Student: The target is a cupin type-2 domain-containing protein from the bacterium Euzebya, and the sequence here may be one domain of it. The binder is a 71-residue minibinder.
Target sequence: MDEHHAHREAPASNLSAALARITEAYSPRTVARVNDYEVRVARLQGAFDWHEHTRTDEFFMCLSGEFVLQVQLDTGLEEIHMGVGDIFVVPKGVKHRPVAKDIAEVLLFEPADTINTGD
Starting binder sequence: RRRLRKFTLREALEYSGQPEAAEKVMEALRRLRKGSSSSPVSQAEAYAELAKVLQPILKVMEAQAKANEEQ

The predicted pose of the binder on its target:
């Protein structure tokens, strides 16, 4: 069987180079794999679809620009304003979406089988 | 307050028991953001160092978020 080439991670590259290669907003690119986790980067522009991950928490760290992470809680909508260096973890099962008025760039740290549109 | 909180990097390091890791993280990020000359292997090592710090942060923040839920 050869689905195997999951080990063919993209060669690690610096964050600026990896981000410069991204052509679509909200299309994460893996820049490294460490054990069963991946470090991914993504460009945020505009509002993403509401989604949730039922099996994994989602780690966000803002690398550049700024964005709002909208989070749907039992107590109502929360808006988390993210600037450079800020970290936020969305718990599994919590609906959320990032919204960037301009361009923002993020680092994601999550299990290798995480799907960015949720499940 | 809802208990889902944003953390600065410094706050996250303190909450994960890594208050002295800030220099290591900043150096790793600096290497990863430099736009020239670093080989993919050198970059992979920097990402590995970064991931070693980020994993405990993720773990602590997951635990905090879970405690905020009723069960």
């Amino acid at each position: 069987m050869d689905e195997h080439h999951a080990h063919r991670e993209a060669p690690a590259s610096n964050l600026s180079a990896a981000l410069a290669r991204i052509t679509e907003a909200y299309s994460p690119r893996t820049v490294a794999r460490v054990n069963d986790y991946e470090v991914r980067v993504a460009r945020l522009q505009g509002a993403f679809d509401w989604h949730e991950h039922t099996r994994t928490d989602e780690f966000f760290m803002c690398l550049s620009g700024e964005f709002v992470l909208q989070v749907q809680l039992d107590t109502g909508l929360e808006e988390i304003h993210m600037g450079v260096g800020d970290i936020f973890v969305v718990p599994k099962g919590v609906k959320h979406r990032p919204v960037a008025k301009d361009i923002a760039e993020v680092l994601l740290f999550e299990p290798a089988d995480t799907i960015n549109t949720g499940d | 307050r809802r208990r889902l909180r944003k953390f600065t990097l410094r706050e996250a390091l303190e909450y994960s028991g890594q208050p002295e890791a800030a220099e290591k993280v900043m150096e790793a990020l600096r290497r990863l953001r430099k736009g020239s000359s670093s080989s993919p292997v050198s970059q992979a090592e920097a990402y590995a160092e970064l991931a070693k710090v980020l994993q405990p942060i993720l773990k602590v923040m997951e635990a905090q978020a879970k405690a905020n839920e009723e069960q």
What does the site look like?

Tutor: It is mostly the face of a β-sheet, and much of it is greasy. The target's Val34, Tyr37, Phe59, Val89 and Phe109 form one nonpolar patch, with Ile87, Phe88 and Pro91 nearby. Charges sit around it: Asp57, Glu78, Asp86 and Lys92. A loop and short helix, from Ala12 to Ser16, add another edge. The binder lays its third helix over the patch, while its first loop runs beside Ile87. Every structure and every verdict here comes from a prediction model scoring the interface; nothing is measured in a lab, so real binding remains unknown.

Student: The first mutant is L32A+A48G+L50Q. In the baseline, binder Leu32 packs on target Leu15 and pairs with it backbone to backbone. Ala48 lightly touches target Val34, and Leu50 lightly touches target Leu107. What happens?

Tutor: The mutant is predicted to be strongly damaging, so the baseline stays. The model no longer places the binder with confidence, which leaves no new contacts to read. Alanine offers much less nonpolar surface to Leu15, which may contribute, but the three mutations can't be separated.

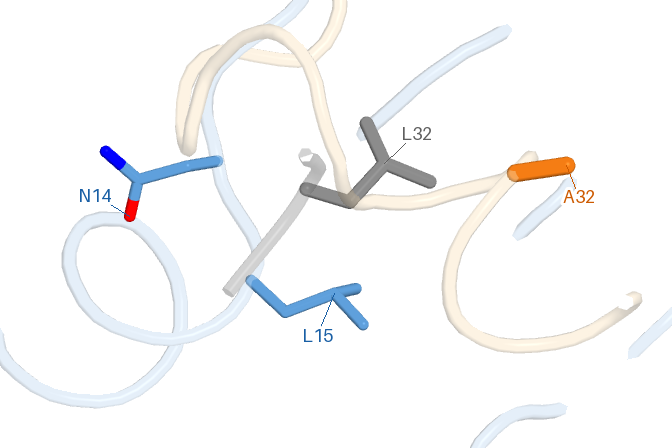
L32A laid onto the earlier design's pose, with the old side chain gray, the new one orange and target residues Asn14 and Leu15 blue. Only one of the repeated predictions is pictured each time, with dashes for its possible hydrogen bonds; the text follows the consensus of the predictions, so the two can differ.

Student: Next is Q55I+L58M+A65R, all on the third helix. Gln55 packs on target Phe109. Leu58 packs on target Tyr37, Phe59, Val89 and Phe109, and Ala65 on target Pro91.

Tutor: This one is predicted to be advantageous, and it becomes the baseline. Ile55 now reaches target Tyr37 as well as Phe109, and Met58 keeps its old partners while adding Asp57. Arg65 forms a salt bridge with Asp57 and packs on Pro91 and Lys92, although Lys92 carries the same charge. A likely reason is better matching, greasy against greasy and positive against negative, though the credit is shared.

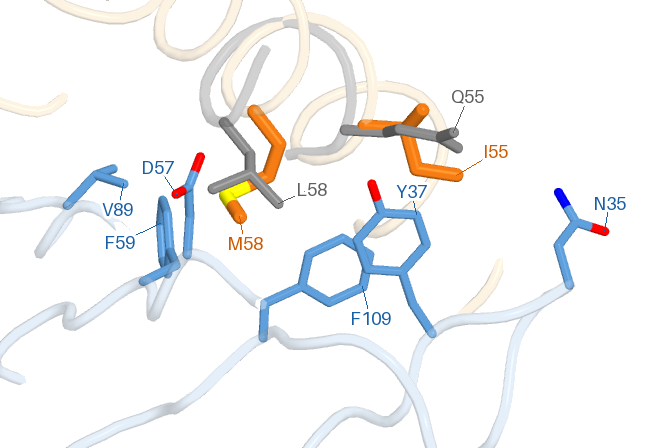
Q55I and L58M beside target residues Asn35, Tyr37, Asp57, Phe59, Val89 and Phe109.

Student: Now F7L+A44I+I55E. Binder Phe7 pairs backbone to backbone with target Ile87, Ala44 only grazes target Ala12, and the new Ile55 packs on target Tyr37 and Phe109.

Tutor: Strongly damaging, by the prediction, and the baseline is unchanged. Leu7 keeps its backbone pairing, and Ile44 finds no steady partner. Glu55 gains a hydrogen bond to target Asn35 while still lying against Tyr37 and Phe109. Burying a negative charge against those rings probably costs more than the hydrogen bond returns, but the other two mutations may share the blame.

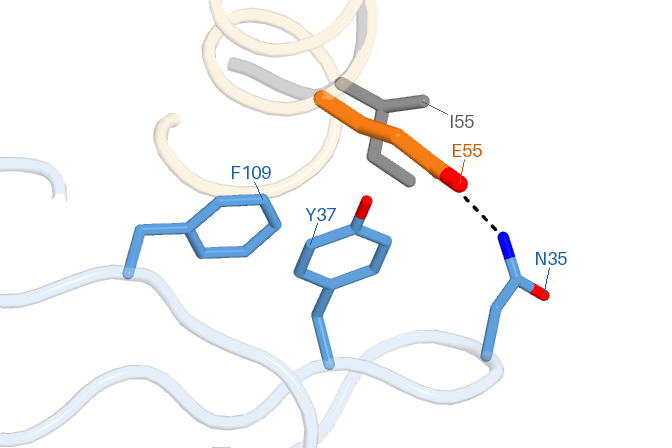
I55E beside target residues Asn35, Tyr37 and Phe109.

Student: What about Y47H+E62Y+R65K? Tyr47 packs on target Ala12, Ser13, Leu15, Val31, Ala32 and Val39, and its side chain hydrogen-bonds to the backbone of Ser13. Glu62 barely meets target Asp57, and Arg65 holds its salt bridge with Asp57.

Tutor: The mutant is predicted to be strongly damaging, and the binder shifts in its pose. His47 now meets target Leu15, Ser16 and Leu19, losing the rest of its old surface. Tyr62 gains several neighbors, including target Tyr37 and Phe109, and Lys65 keeps the salt bridge. Histidine is smaller and more polar than tyrosine, so it may suit this broad nonpolar surface less well. The baseline stays.

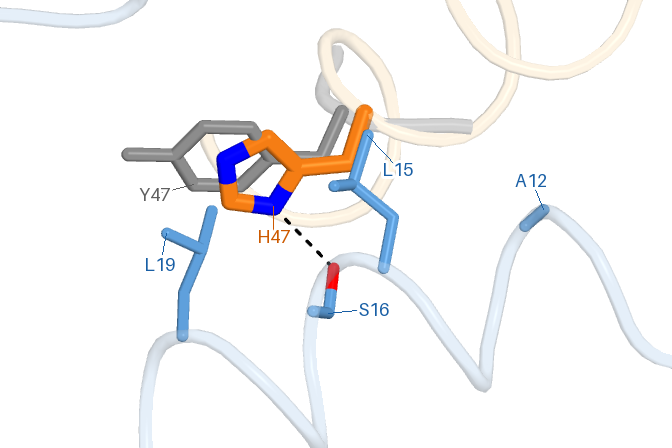
Y47H, with the old binder laid onto the new pose, beside target residues Ala12, Leu15, Ser16 and Leu19.

Student: Then K6A+F7W+Q43F. Lys6 makes a salt bridge with target Asp86, hydrogen-bonds to the backbone of His81 and packs on Ile80, Met82 and Phe88. Phe7 has its backbone pairing with Ile87, and Gln43 packs on target Asn14.

Tutor: Together these are predicted to be tolerated, with no real change, so they are not carried forward. Ala6 keeps only a contact with Asp86. Trp7 retains the pairing and now packs on Ile87 too, while Phe43 touches Ser13 as well as Asn14. Perhaps the added aromatic surface offsets the lost charge pairing.

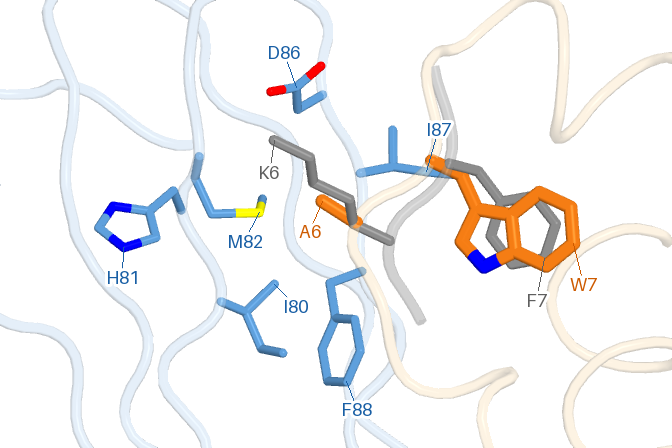
K6A and F7W beside target residues Ile80, His81, Met82, Asp86, Ile87 and Phe88.

Student: Position 6 changes again in K6P+L9Y+Q43I. Lys6 and Gln43 have the contacts just described, and Leu9 packs on target Ile87 and pairs backbone to backbone with Gly85.

Tutor: A large loss this time: the mutant is predicted to be strongly damaging. Pro6 touches only Ile80. Tyr9 packs on Gly85 and Ile87 but loses the backbone pairing, and Ile43 meets Ala12 and Asn14. Proline's rigid backbone may disturb this strand-like stretch, though that is unproven with three mutations at once. The baseline holds.

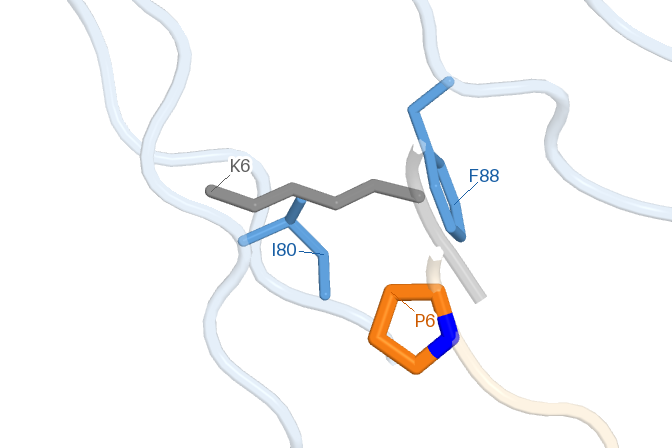
K6P, with the old binder laid onto the new pose, beside target residues Ile80 and Phe88.

Student: Consider F7Y+A48E. Phe7 pairs through its backbone with target Ile87, and Ala48 has no steady contact.

Tutor: The pair is predicted to be advantageous, and it becomes the new baseline. Tyr7 keeps the same backbone pairing, and Glu48 just brushes target Val34. These contacts hardly differ from before, so they don't explain the gain, nor show which mutation brings it.

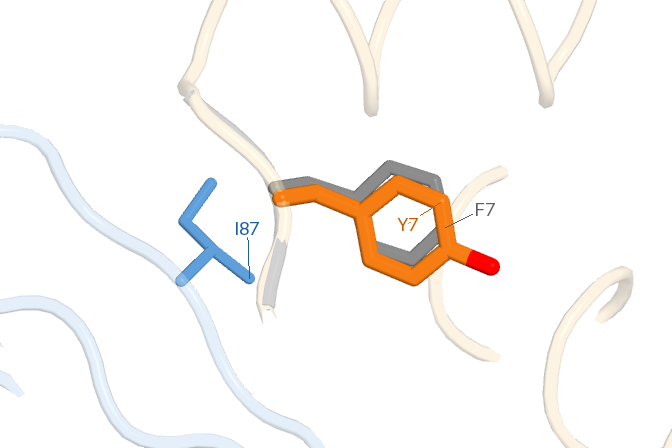
F7Y beside target residue Ile87.

Student: And L9F+S37Y+K52Q? Leu9 packs on target Ile87, while Ser37 and Lys52 touch nothing steadily.

Tutor: This is predicted to be damaging, plainly though not drastically, so the baseline stays. Phe9 actually gains, packing on target Met61, Gly85 and Ile87 and pairing with Gly85's backbone. Tyr37 and Gln52 remain without partners. Elsewhere, Arg33 loses its hydrogen bond to the backbone of target Leu63. The contacts as a whole don't clearly account for the drop.

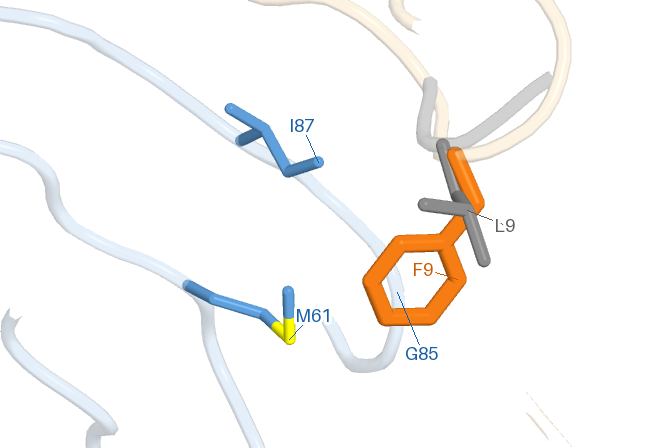
L9F beside target residues Met61, Gly85 and Ile87.

Student: Arg33 itself changes in R33K+E48A+L54A. It packs on target Leu15, its backbone hydrogen-bonds to Ser16, and its side chain hydrogen-bonds to the backbone of Leu63. Glu48 brushes Val34, and Leu54 packs on target Phe59 and Phe109.

Tutor: Predicted to be strongly damaging. Lys33 keeps the positive charge but only grazes target Leu63 and Val84, and both hydrogen bonds are gone. Ala54 still touches both phenylalanines, with a smaller side chain, and Ala48 has no steady contact. Losing arginine's hydrogen bonds may matter, but it can't be isolated here. The baseline is kept.

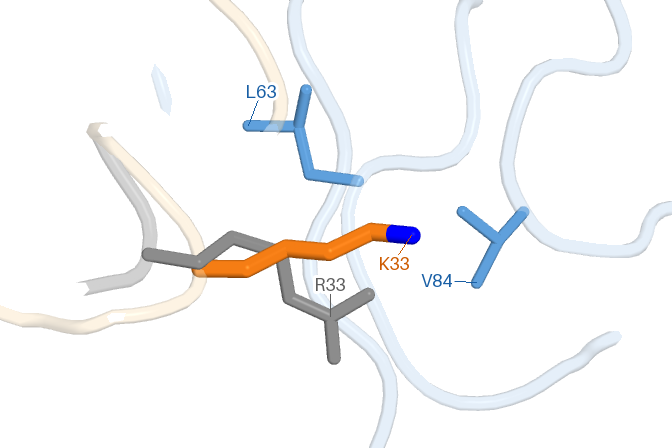
R33K, with the old binder laid onto the new pose, beside target residues Leu63 and Val84.

Student: Does an aromatic fare differently there? The mutant is L9I+R33Y+R65K. Leu9 packs on Ile87, Arg33 has the contacts just listed, and Arg65 bridges to Asp57 and packs on Pro91 and Lys92.

Tutor: It is also predicted to be strongly damaging. Ile9 still packs on Ile87. Tyr33 meets target Leu15 and Leu63 and keeps the backbone bond to Ser16, but not the side-chain bond to Leu63. Lys65 gives up the salt bridge for a hydrogen bond to the backbone of Lys92. That lost charge pairing is a plausible cause, among others. The baseline doesn't move.

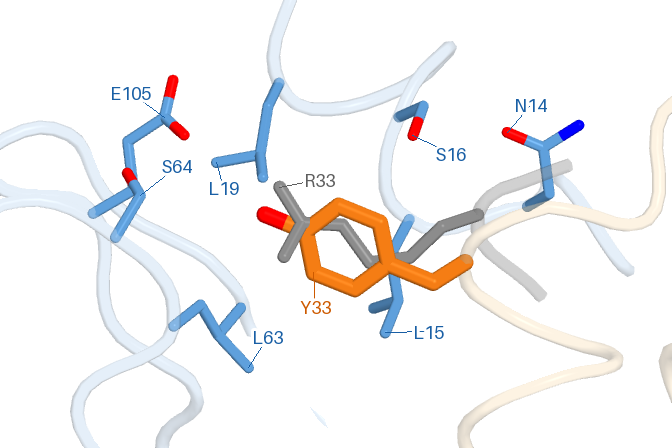
R33Y beside target residues Asn14, Leu15, Ser16, Leu19, Leu63, Ser64 and Glu105.

Student: T8D+I55V looks small. Thr8 lightly touches target Gly85 and Asp86, and Ile55 packs on Tyr37 and Phe109.

Tutor: Small in size, yet predicted to be strongly damaging, so the baseline remains. Asp8 touches the same two residues, and Val55 trades Tyr37 for Val34 while keeping Phe109. A second negative charge beside Asp86 is probably unfavorable, and the shorter Val55 may add to the loss.

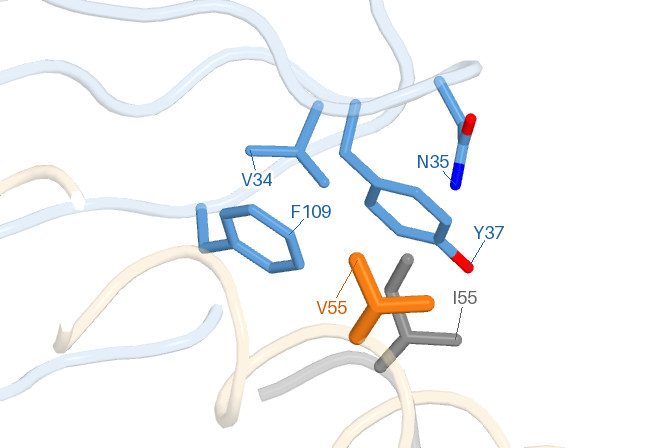
I55V beside target residues Val34, Asn35, Tyr37 and Phe109.

Student: Now S37Y+A51G+V53G. Ala51 packs on target Val34 and Phe109, while Ser37 and Val53 have no steady contact.

Tutor: The trio is predicted to be advantageous and becomes the baseline. Gly51 barely touches Val34 and Phe109, and Tyr37 and Gly53 still contact nothing steadily. Ile55 adds target Asn35 to its partners, and Gln43 gains a hydrogen bond to the backbone of Asn14. Glycine usually loosens a helix, so the gain is surprising, and the contacts explain it only in part.

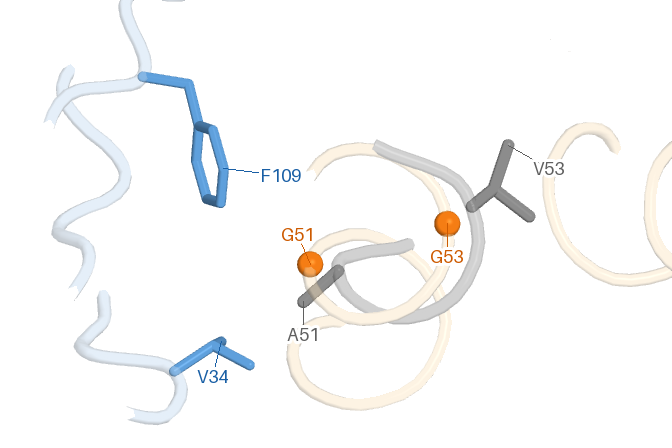
A51G and V53G beside target residues Val34 and Phe109.

Student: Next, L9F+Y15I+R33L. Leu9 now packs on target Met61 and pairs with Gly85, binder Tyr15 touches nothing, and Arg33 packs on Leu63 with its two hydrogen bonds intact.

Tutor: Predicted to be tolerated, with no meaningful shift, so the baseline stays. Phe9 keeps the pairing and packs on Phe59, Met61 and Ile87. Leu33 packs on target Leu15 and Leu63 and keeps the backbone bond to Ser16. Extra nonpolar contact may make up for the lost side-chain hydrogen bond.

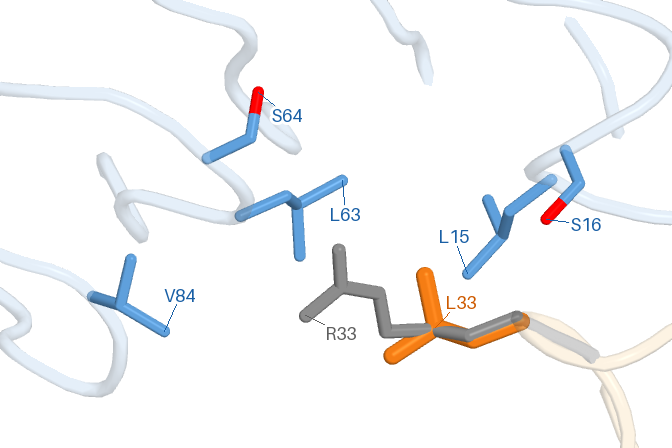
R33L beside target residues Leu15, Ser16, Leu63, Ser64 and Val84.

Student: A21K+L54I? Ala21 has no contact, and Leu54 packs on target Phe59 and Phe109.

Tutor: Again predicted to be tolerated, about level with the baseline, which stays. Ile54 meets the same two phenylalanines, and Lys21 still touches nothing. Leucine and isoleucine are alike in size and greasiness, which fits the result.

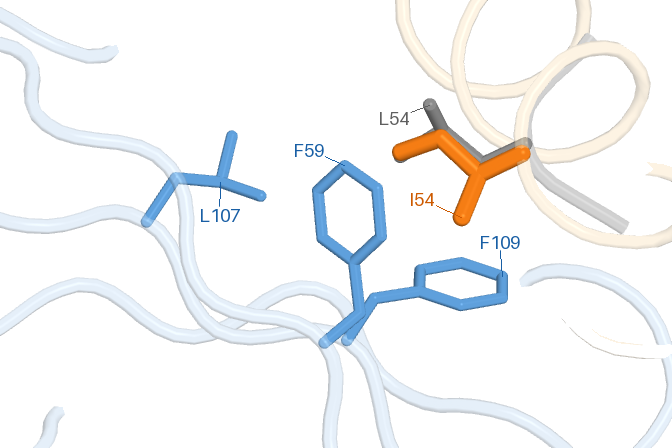
L54I beside target residues Phe59, Leu107 and Phe109.

Student: What if L9F+R33L is made without Y15I? The old contacts at Leu9 and Arg33 are as before.

Tutor: The result is level once more: the mutant is predicted to be tolerated, and the baseline is kept. Phe9 and Leu33 make the same contacts as they did alongside Y15I. That suggests Y15I matters little, as expected for a residue that touches nothing on the target.

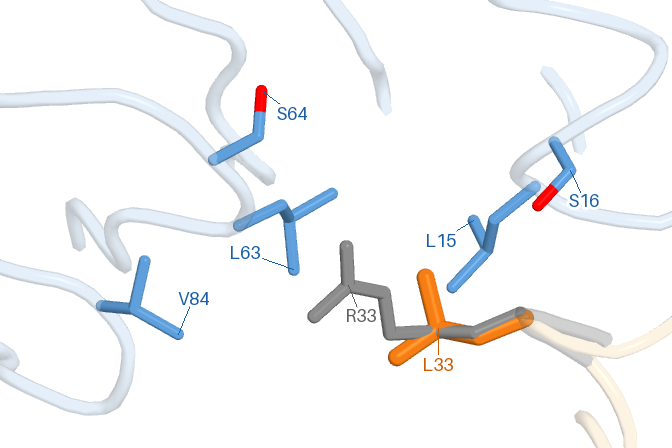
R33L, made without Y15I, beside target residues Leu15, Ser16, Leu63, Ser64 and Val84.

Student: And A12L+G51K+I55T? Binder Ala12 packs on target Ile87, Gly51 brushes Val34 and Phe109, and Ile55 packs on Asn35, Tyr37 and Phe109.

Tutor: Predicted to be strongly damaging. No reliable placement remains, so there are no new contacts to describe. Lysine would bring a charge to a greasy spot, and threonine is smaller and more polar than isoleucine; either could hurt, as could the bulkier Leu12.

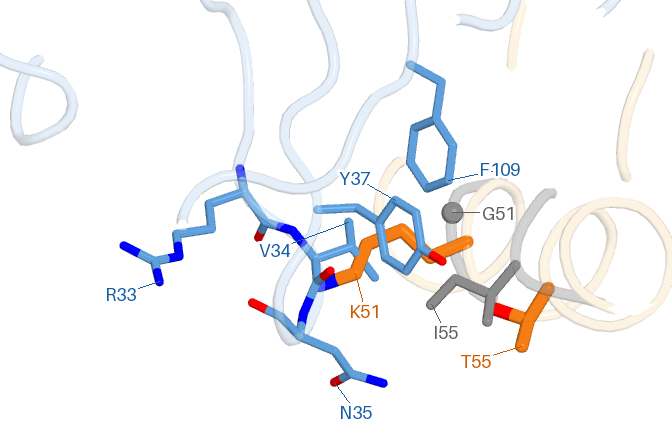
G51K and I55T laid onto the earlier design's pose, beside target residues Arg33, Val34, Asn35, Tyr37 and Phe109.

Student: So which design ends up best?

Tutor: The baseline set by S37Y+A51G+V53G, which also carries Q55I+L58M+A65R and F7Y+A48E. It is predicted to be far better than the start.
Final binder sequence: RRRLRKYTLREALEYSGQPEAAEKVMEALRRLRKGSYSSPVSQAEAYEELGKGLIPIMKVMEAQRKANEEQ

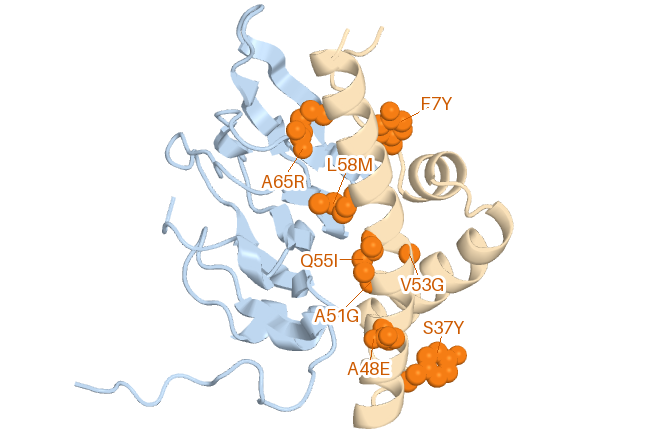
The whole final complex, target pale blue and binder pale orange, with the side chains that differ from the start as orange spheres.

Student: What, then, does this target want from a binder?

Tutor: The predictions favor a nonpolar third helix over Tyr37, Phe59, Val89 and Phe109. Position 55 appears to want isoleucine: glutamate, valine and threonine all appear in strongly damaging mutants, though never alone. Position 58 suits methionine, and 54 accepts leucine or isoleucine, while alanine there belongs to a failing set. Tyr47 covers the edge from Ala12 to Val39, and histidine looks like a poor substitute. At 65, arginine pairs with Asp57; lysine occurs only in losing combinations.

Around the rim, Leu32 seems worth keeping against Leu15. Position 33 accepts arginine or, alongside L9F, leucine, whereas lysine and tyrosine sit in damaging sets. Lys6 pairs with Asp86, yet alanine is tolerated in one combination; proline is riskier. Position 7 favors an aromatic whose backbone pairs with Ile87. The main things to avoid are negative charge near Asp86, charge or polarity against the greasy patch, and lost bulk where a side chain fills it. Because most mutations are tested in groups, these are leanings, not rules.